# A nanobody against an actinomycete glyoxalase

The surface this nanobody covers on an actinomycete glyoxalase runs from a helix, across an exposed strand, to neighbouring strands and loops rich in acidic residues. All structures and binding outcomes here are computational predictions, plausible estimates rather than measured results.

Target: MTTLYVLDIPEFDDLVRVARDTGYGIRSAGDYVEVTADGPLVLARDAVGARPAIWFAALTGGYSGRLVHLDEDELCLDEG

Starting nanobody, numbered sequentially rather than by an antibody scheme: QVQLVESGGGLVQAGGSLRLSCAASGFTFKATYYYWYRQAPGKEREWVAAISLRGSTTRYADSVKGRFTISRDNAKNTVYLQMNSLKPEDTAVYYCNVLVIIDSYSQKHYWGQGTQVTVSA

A model of the two together, with the target as the first chain:
């Protein structure tokens, strides 16, 4: 189980919506939204539509598992 | 329209091998990852293996590491799962899945219909 903890602020609403629509698990947990996947958790920047400042801040809330990459094209976490 | 068709399932004795195939077609959008999942009777669907289309990275669930190998034939848009040293607990319906970028507002997992694998003691 791979988890991304997204800060619950308006700047990340599109990221959370895309994650939900992708089929990842979504749960509000106080100051952040937990996004969960069984296996690799993958978000394409083009699918999220985020400006660079928002995109590269996506890991601010932390994550569980292993960071494979976060670059201008893709965020990928998998089970470590 | 995206279509995934699994094949290669069947009945096999414990210790045996099977090779599953997943033929993918209908992409007008960029695929990023292929996955294999499985669902045993009365259990939740679980992830088995994944292959990234970036950098040829492969990943496996702990329960199958060393026994299963995911691979891809780039020319055929086909993904394989080579399953060796099969155990009765590997009995399940196996599903192929692909993650596709649709546009600047969406990405989507597409699922195949599944293929049954049955491993007898």
């Amino acid at each position: 189980m791979t988890t991304l903890y997204v800060l619950d602020i308006p700047e990340f609403d599109d990221l959370v919506r895309v994650a939900r629509d992708t089929g990842y698990g979504i749960r509000s947990a106080g100051d952040y939204v937990e996004v969960t996947a069984d296996g690799p958790l993958v978000l394409a920047r083009d699918a999220v539509g985020a400006r660079p400042a928002i995109w590269f801040a996506a890991l601010t809330g932390g994550y569980s598992g292993r960071l494979v990459h976060l670059d201008e094209d893709e965020l990928c976490l998998d089970e470590g | 329209q995206v279509q995934l068709v699994e094949s290669g399932g069947g009945l096999v004795q414990a210790g045996g091998s099977l090779r599953l195939s997943c033929a993918a077609s209908g992409f007008t959008f960029k695929a990023t990852y292929y996955y294999w999942y499985r669902q045993a009777p009365g259990k939740e669907r679980e992830w088995v293996a994944a292959i990234s289309l970036r950098g040829s990275t492969t990943r496996y669930a702990d329960s199958v590491k060393g026994r299963f190998t995911i691979s891809r034939d780039n020319a055929k848009n086909t993904v394989y799962l080579q399953m060796n040293s099969l155990k009765p607990e590997d009995t399940a319906v196996y599903y192929c899945n692909v993650l596709v970028i649709i546009d600047s507002y969406s990405q989507k997992h597409y699922w195949g219909q599944g293929t049954q694998v049955t491993v007898s003691a």

The starting design is the current lead until a mutant improves on it.

## The two flanks

The first mutant changes Tyr105 to Arg and His109 to Met in CDR3. Tyr105 makes backbone hydrogen bonds with target Arg17 and Ala47, and His109 rests on target Thr22. We'd expect much stronger binding from this mutant, which becomes the current lead. Arg105 loses the Ala47 bond and sits near the like-charged Arg17, but forms a salt bridge with target Asp14, although this does not persist in later models. Met109 spans target Thr22 and Tyr24. Either edit could explain the gain.

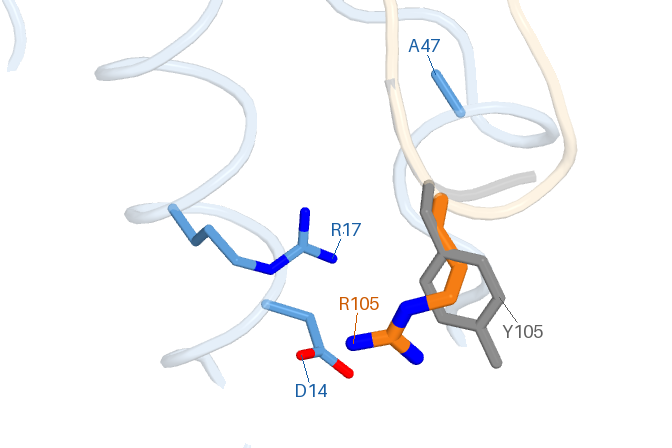
Tyr105 to Arg near target Asp14, Arg17 and Ala47, with the old side chain gray, the new one orange and target residues blue. Only one of the repeated predictions is pictured each time, with dashes for its possible hydrogen bonds; only those that persist from model to model count as bonds in the text.

Next comes Arg59 to Leu in CDR2, where the arginine pairs with target Asp78 but lies close to target Arg66. With this edit, predicted binding is far better, and it is carried forward. Leucine packs against target Pro40, Val68 and Asp78. Nonpolar contact and relief from charge repulsion probably outweigh the lost salt bridge.

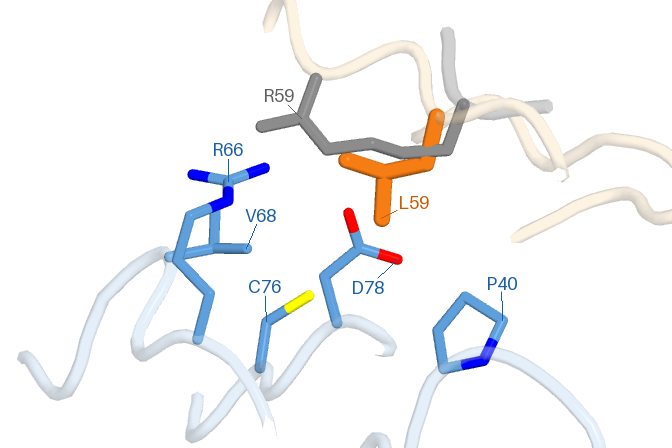
Arg59 to Leu among target Pro40, Arg66, Val68 and Asp78.

## CDR3 and the central strand

Consider Ser106 to Thr with Lys108 to Arg. Ser106 bonds backbone to backbone with target Ala47, while Lys108 has no steady partner. The pair leaves predicted binding about the same and is not kept. The backbone bond survives and Arg108 only grazes target Asp21, so little changes.

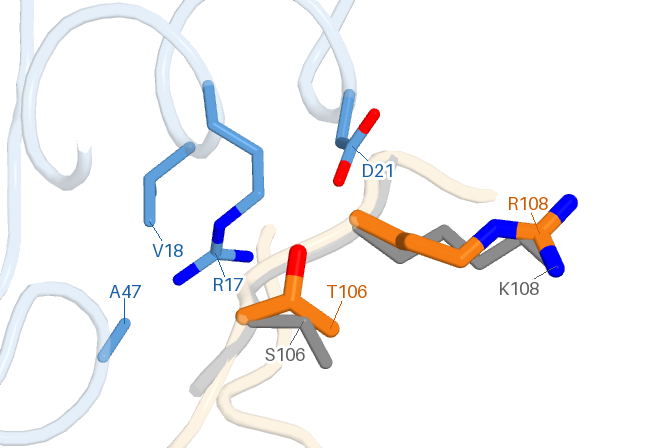
Ser106 to Thr and Lys108 to Arg near target Asp21 and Ala47.

Another mutant combines Arg105 to Asp, Gln107 to Val and Met109 to Tyr. Arg105 holds its backbone bond to target Arg17, and Met109 covers target Thr22 and Tyr24. Gln107 nestles among target Val18, Thr22, Leu43 and Ala47, hydrogen-bonding to Thr22 and the backbone of Val42 and Ala44. In the model, these edits render the binder far less sticky, with no reliable pose. Valine cannot make glutamine's side-chain bonds, though all three edits are suspects.

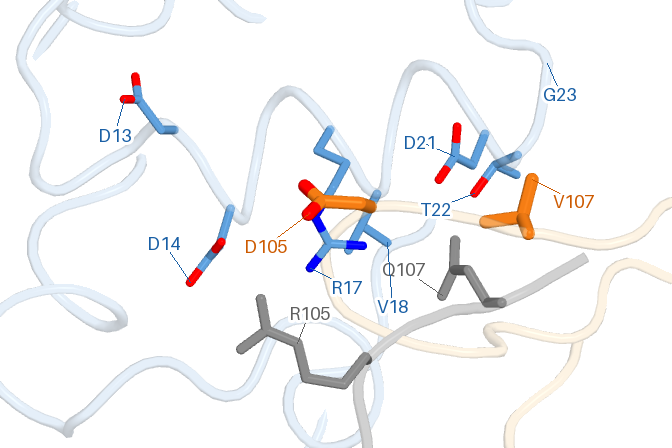
Gln107 to Val and Arg105 to Asp, laid onto the current lead's pose near target Asp14, Arg17, Val18 and Thr22.

Tyr33 to Asp, Arg54 to Asp and Leu99 to Lys come together. Tyr33 and Leu99 both touch target Val42, Tyr33 also hydrogen-bonds to target Glu74, and Arg54 skims the acidic patch around it. We'd expect much weaker binding here, and no dependable pose emerges. Acids facing acids, and a charge against valine, are plausible causes.

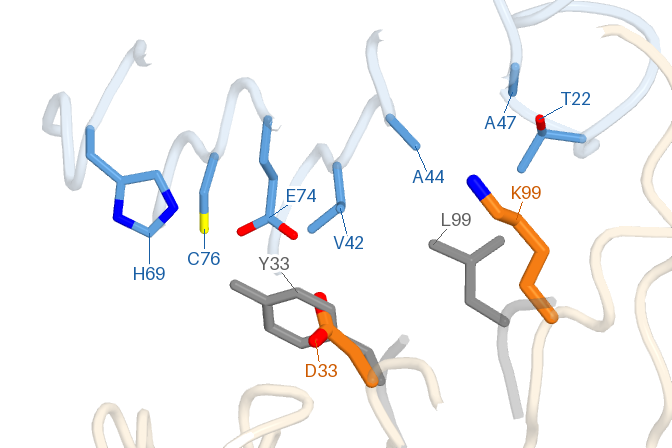
Leu99 to Lys and Tyr33 to Asp, laid onto the current lead's pose near target Val42 and Glu74.

Ser106 to Thr is then paired with Met109 to Tyr, replacing the residues that meet target Ala47 and target Thr22 and Tyr24, respectively. If both edits are made, predicted binding is far poorer. Tyr109 keeps methionine's partners and adds a hydrogen bond to Tyr24, but Thr106 loses the Ala47 bond. The rigid ring may displace the loop.

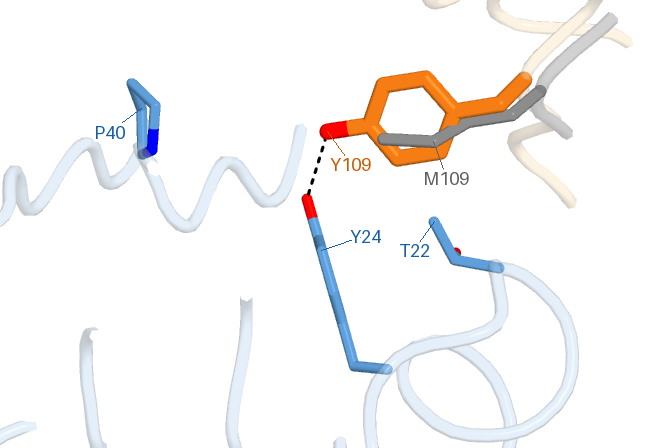
Met109 to Tyr beside target Thr22 and Tyr24.

Consider Ser106 to Thr alone, again at the backbone bond with target Ala47. It tends to leave predicted binding unchanged and is set aside. The bond remains, which points to Tyr109, alone or in combination, as the previous mutant's problem.

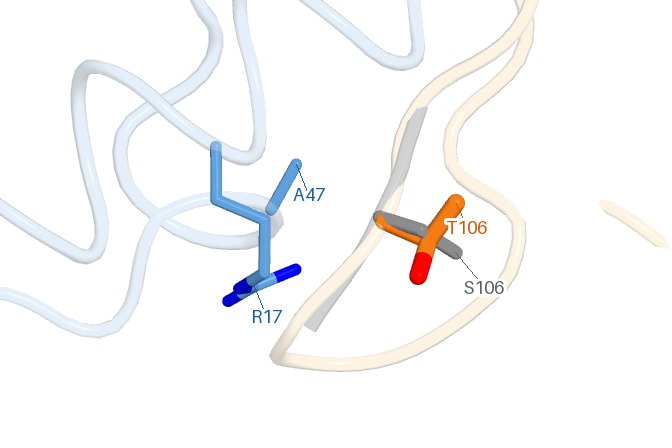
Ser106 to Thr near target Arg17 and Ala47.

## CDR2 and the neighbouring loops

Leu59 to Asp replaces the side chain lying on target Pro40, Val68 and Asp78. This edit renders the modelled binder much less sticky, and its pose is uncertain. Aspartate probably sacrifices nonpolar packing while repelling Asp78.

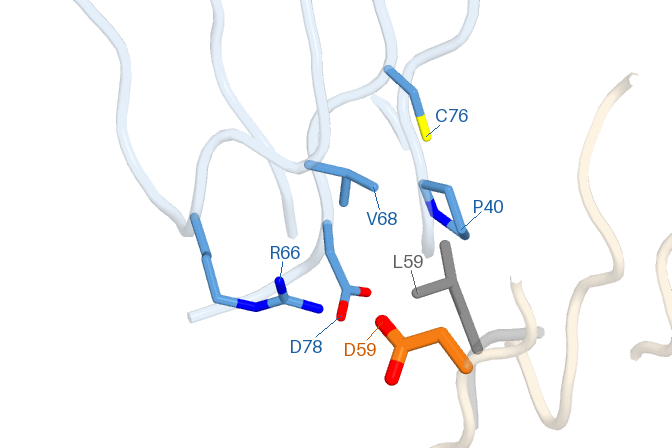
Leu59 to Asp, laid onto the current lead's pose near target Pro40, Val68 and Asp78.

Leu59 to Asn puts a neutral amide against the same three target residues. For this mutant, we'd expect far weaker binding than the current lead's. Asn59 retains only Asp78, and binder Tyr33 loses its hold on target Glu74. Avoiding charge seems insufficient, as the site apparently needs a nonpolar group.

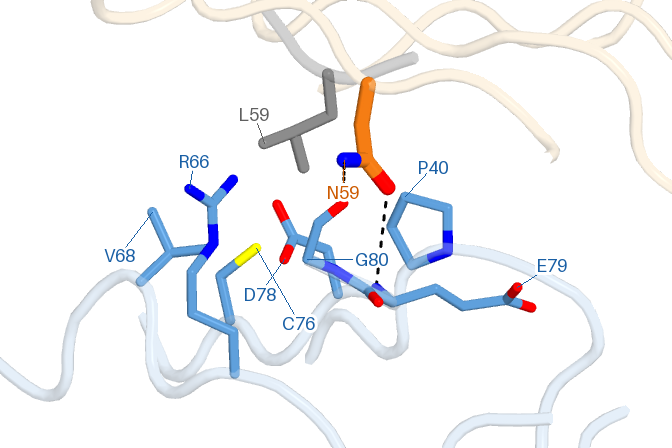
Leu59 to Asn among target Pro40, Val68 and Asp78.

The next mutant carries Tyr33 to Glu, Arg54 to Tyr and Ser106 to Arg. The old residues respectively engage target Val42 and Glu74, brush the acidic patch, and bond to target Ala47. With these edits, binding is likely to be much poorer, and the model finds no convincing pose. Glu33 may repel Glu74, but its effect is not isolated.

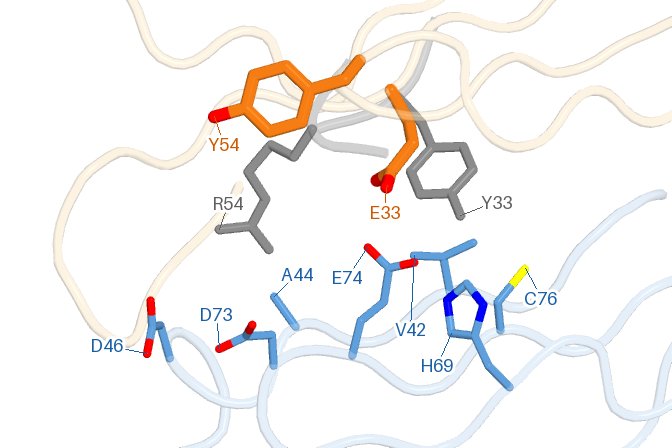
Tyr33 to Glu and Arg54 to Tyr, laid onto the current lead's pose near target Val42, Asp73 and Glu74.

Take Leu59 to Asp with Asp103 to Lys. Leu59 lies on the target's Pro40 patch, while Asp103 has no lasting contact. The pair sharply worsens predicted binding and leaves the pose unresolved. Asp59 does this alone, so we learn only that Lys103 does not rescue it.

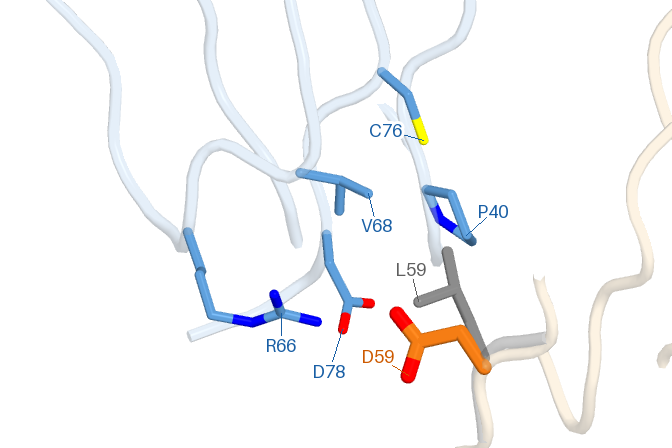
Leu59 to Asp, laid onto the current lead's pose near target Pro40, Arg66 and Asp78.

Tyr33 to Leu, Arg105 to Leu and Ser106 to Tyr alter the residues that hydrogen-bond to target Glu74, Arg17 and Ala47, respectively. Together they make the modelled binder far less sticky. Leu33 keeps target Val42 but loses Glu74, and the new CDR3 residues make only glancing contact. The lost hydrogen bonds may share the blame.

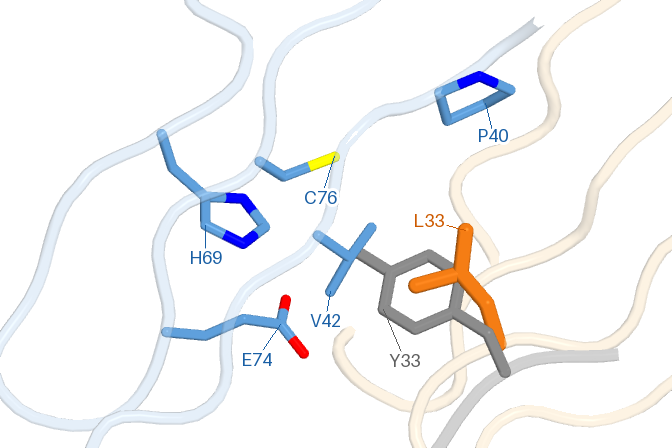
Tyr33 to Leu near target Val42 and Glu74.

Tyr33 to Ile with Leu59 to Asn changes the contacts with target Val42 and Glu74 and with the Pro40 patch. We'd expect much weaker binding from this mutant. The binder shifts, setting Ile33 on target His69, Glu74 and Cys76, and bonding Asn59 to the target's Val68 backbone. Binder Tyr37 and Trp47 lose their bonds to target Asp38, which the new contacts apparently cannot offset. Asn59 is predicted to be costly alone, so Ile33's share is unclear.

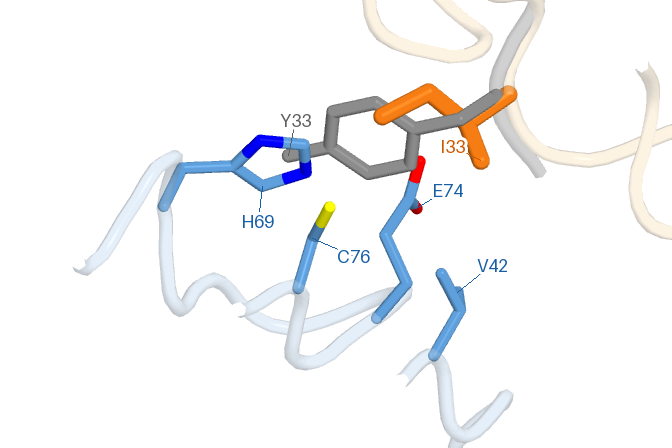
Tyr33 to Ile near target Val42, His69, Glu74 and Cys76, with the old binder laid onto the new pose.

## The loop tips and the strand around Ala44

Gly55 to Asp and Asp103 to Gly, both at positions without steady contacts, join Ser106 to Thr beside target Ala47. If all three are made, predicted binding is better, and this mutant becomes the current lead. Thr106 keeps Ala47 and adds a hydrogen bond to target Asp21. Asp55 grazes target His69, while binder Arg54 now bonds to His69 and pairs with target Asp71. Thr106 alone is modelled as neutral, so the gain probably needs at least one other edit. Gly103 still has no steady contact, but may relax the loop or remove an acid near an acidic surface.

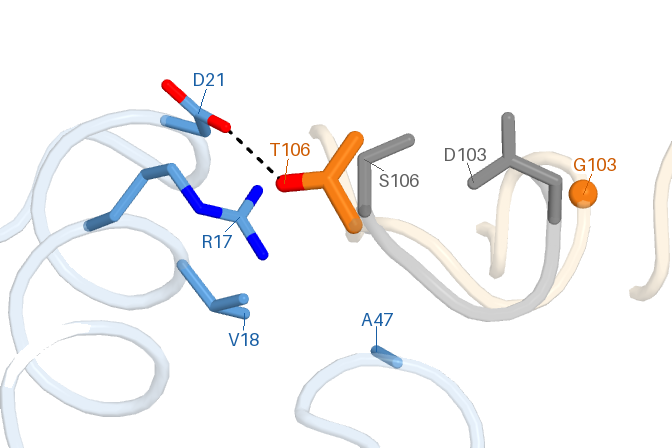
Ser106 to Thr and Asp103 to Gly, with target Arg17, Asp21 and Ala47.

Consider Ile101 to Leu, where isoleucine touches target Ala44 and Ala47. Predicted binding stays about level, and the edit is not kept. Leucine retains only Ala47, suggesting that the exact fit matters little.

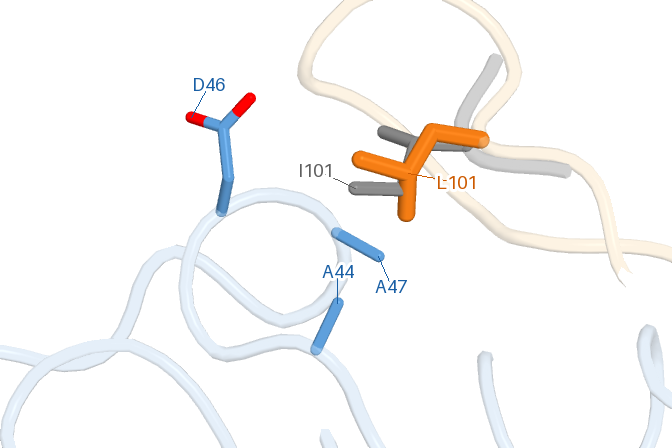
Ile101 to Leu near target Ala44 and Ala47.

Tyr35 to Gly, Ile101 to Lys and Ser104 to Asp follow. Tyr35 lightly touches target Pro40 and Val42, Ile101 sits on the two target alanines, and Ser104 skims target Asp46 and Ala47. The modelled binder is no more or less sticky, so the current lead stays. Gly35 makes no steady contact, Lys101 forms a salt bridge with Asp46, and Asp104 brings a like charge near that same acid. These effects may cancel.

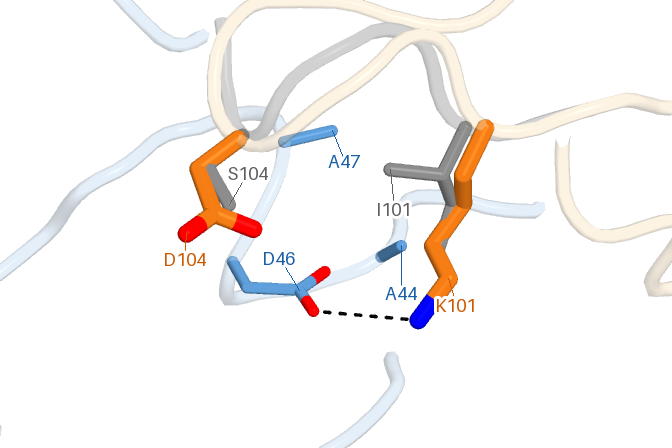
Ile101 to Lys and Ser104 to Asp around target Asp46.

Leu59 to Ala, Leu99 to Tyr and Ile101 to Leu replace residues packed on target Pro40 and Asp78, on Val42, and on Ala44 and Ala47, respectively. We'd expect far weaker binding for this mutant. The pose moves, Ala59 loses contact, Tyr99 stays on Val42, and Leu101 meets target Asp46 and Ala47. The bonds from binder Tyr33 to target Glu74 and binder Tyr37 to target Asp38 break. Since Leu101 is tolerated alone, the smaller Ala59 or bulkier Tyr99 is the likelier cause.

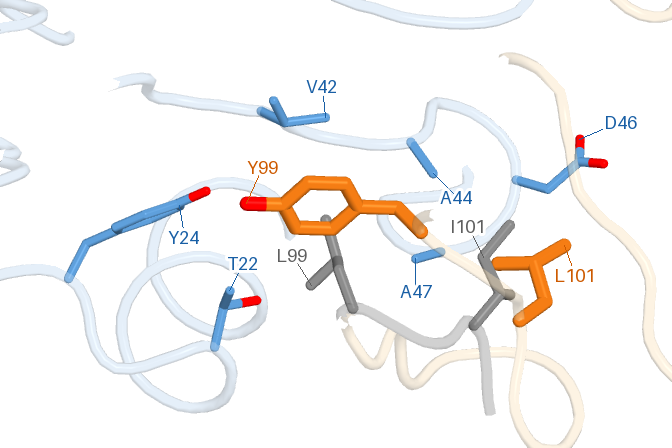
Ile101 to Leu and Leu99 to Tyr near target Val42, Ala44 and Ala47.

## What this surface asks of a binder

The best design carries Asp55, Leu59, Gly103, Arg105, Thr106 and Met109. It has a confidently modelled interface and is predicted to bind far better than the start.

Final nanobody: QVQLVESGGGLVQAGGSLRLSCAASGFTFKATYYYWYRQAPGKEREWVAAISLRDSTTLYADSVKGRFTISRDNAKNTVYLQMNSLKPEDTAVYYCNVLVIIGSRTQKMYWGQGTQVTVSA

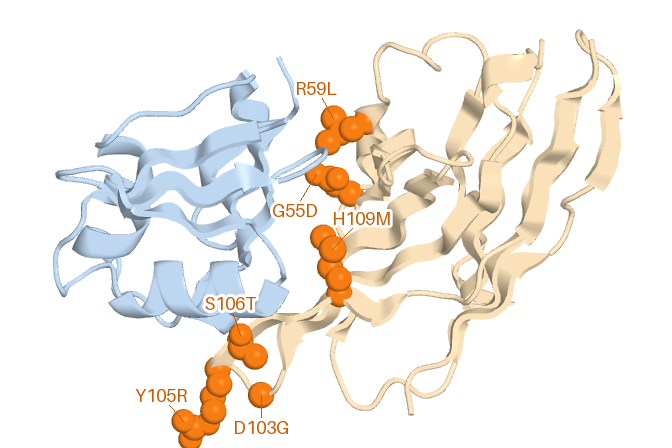
The final complex, with the target pale blue, the binder pale orange and side chains that differ from the start as orange spheres.

The predictions most clearly favor leucine at binder position 59, against target Pro40, over charged or polar residues. In CDR3 they favor Arg105 together with a flexible, nonpolar Met109 over target Thr22 and Tyr24, a small residue at 106 that preserves the backbone bond to target Ala47, and Gln107 bonding into the central strand. Thr106 gains only in company with Asp55 and Gly103.

They also favor keeping Tyr33 for target Val42 and Glu74, Leu99 for Val42, and a positive Arg54 near target Asp71, although these, like Gln107, are only changed in combinations. Framework Tyr37 and Trp47, never edited, hold the target's Asp38 loop. Binder positions 35, 101, 104 and 108 appear more forgiving. The edits to avoid are acids at 33, 54 or 59, and bulky residues at 106 or a tyrosine at 109, all of which occur only in mutants predicted to bind much more weakly.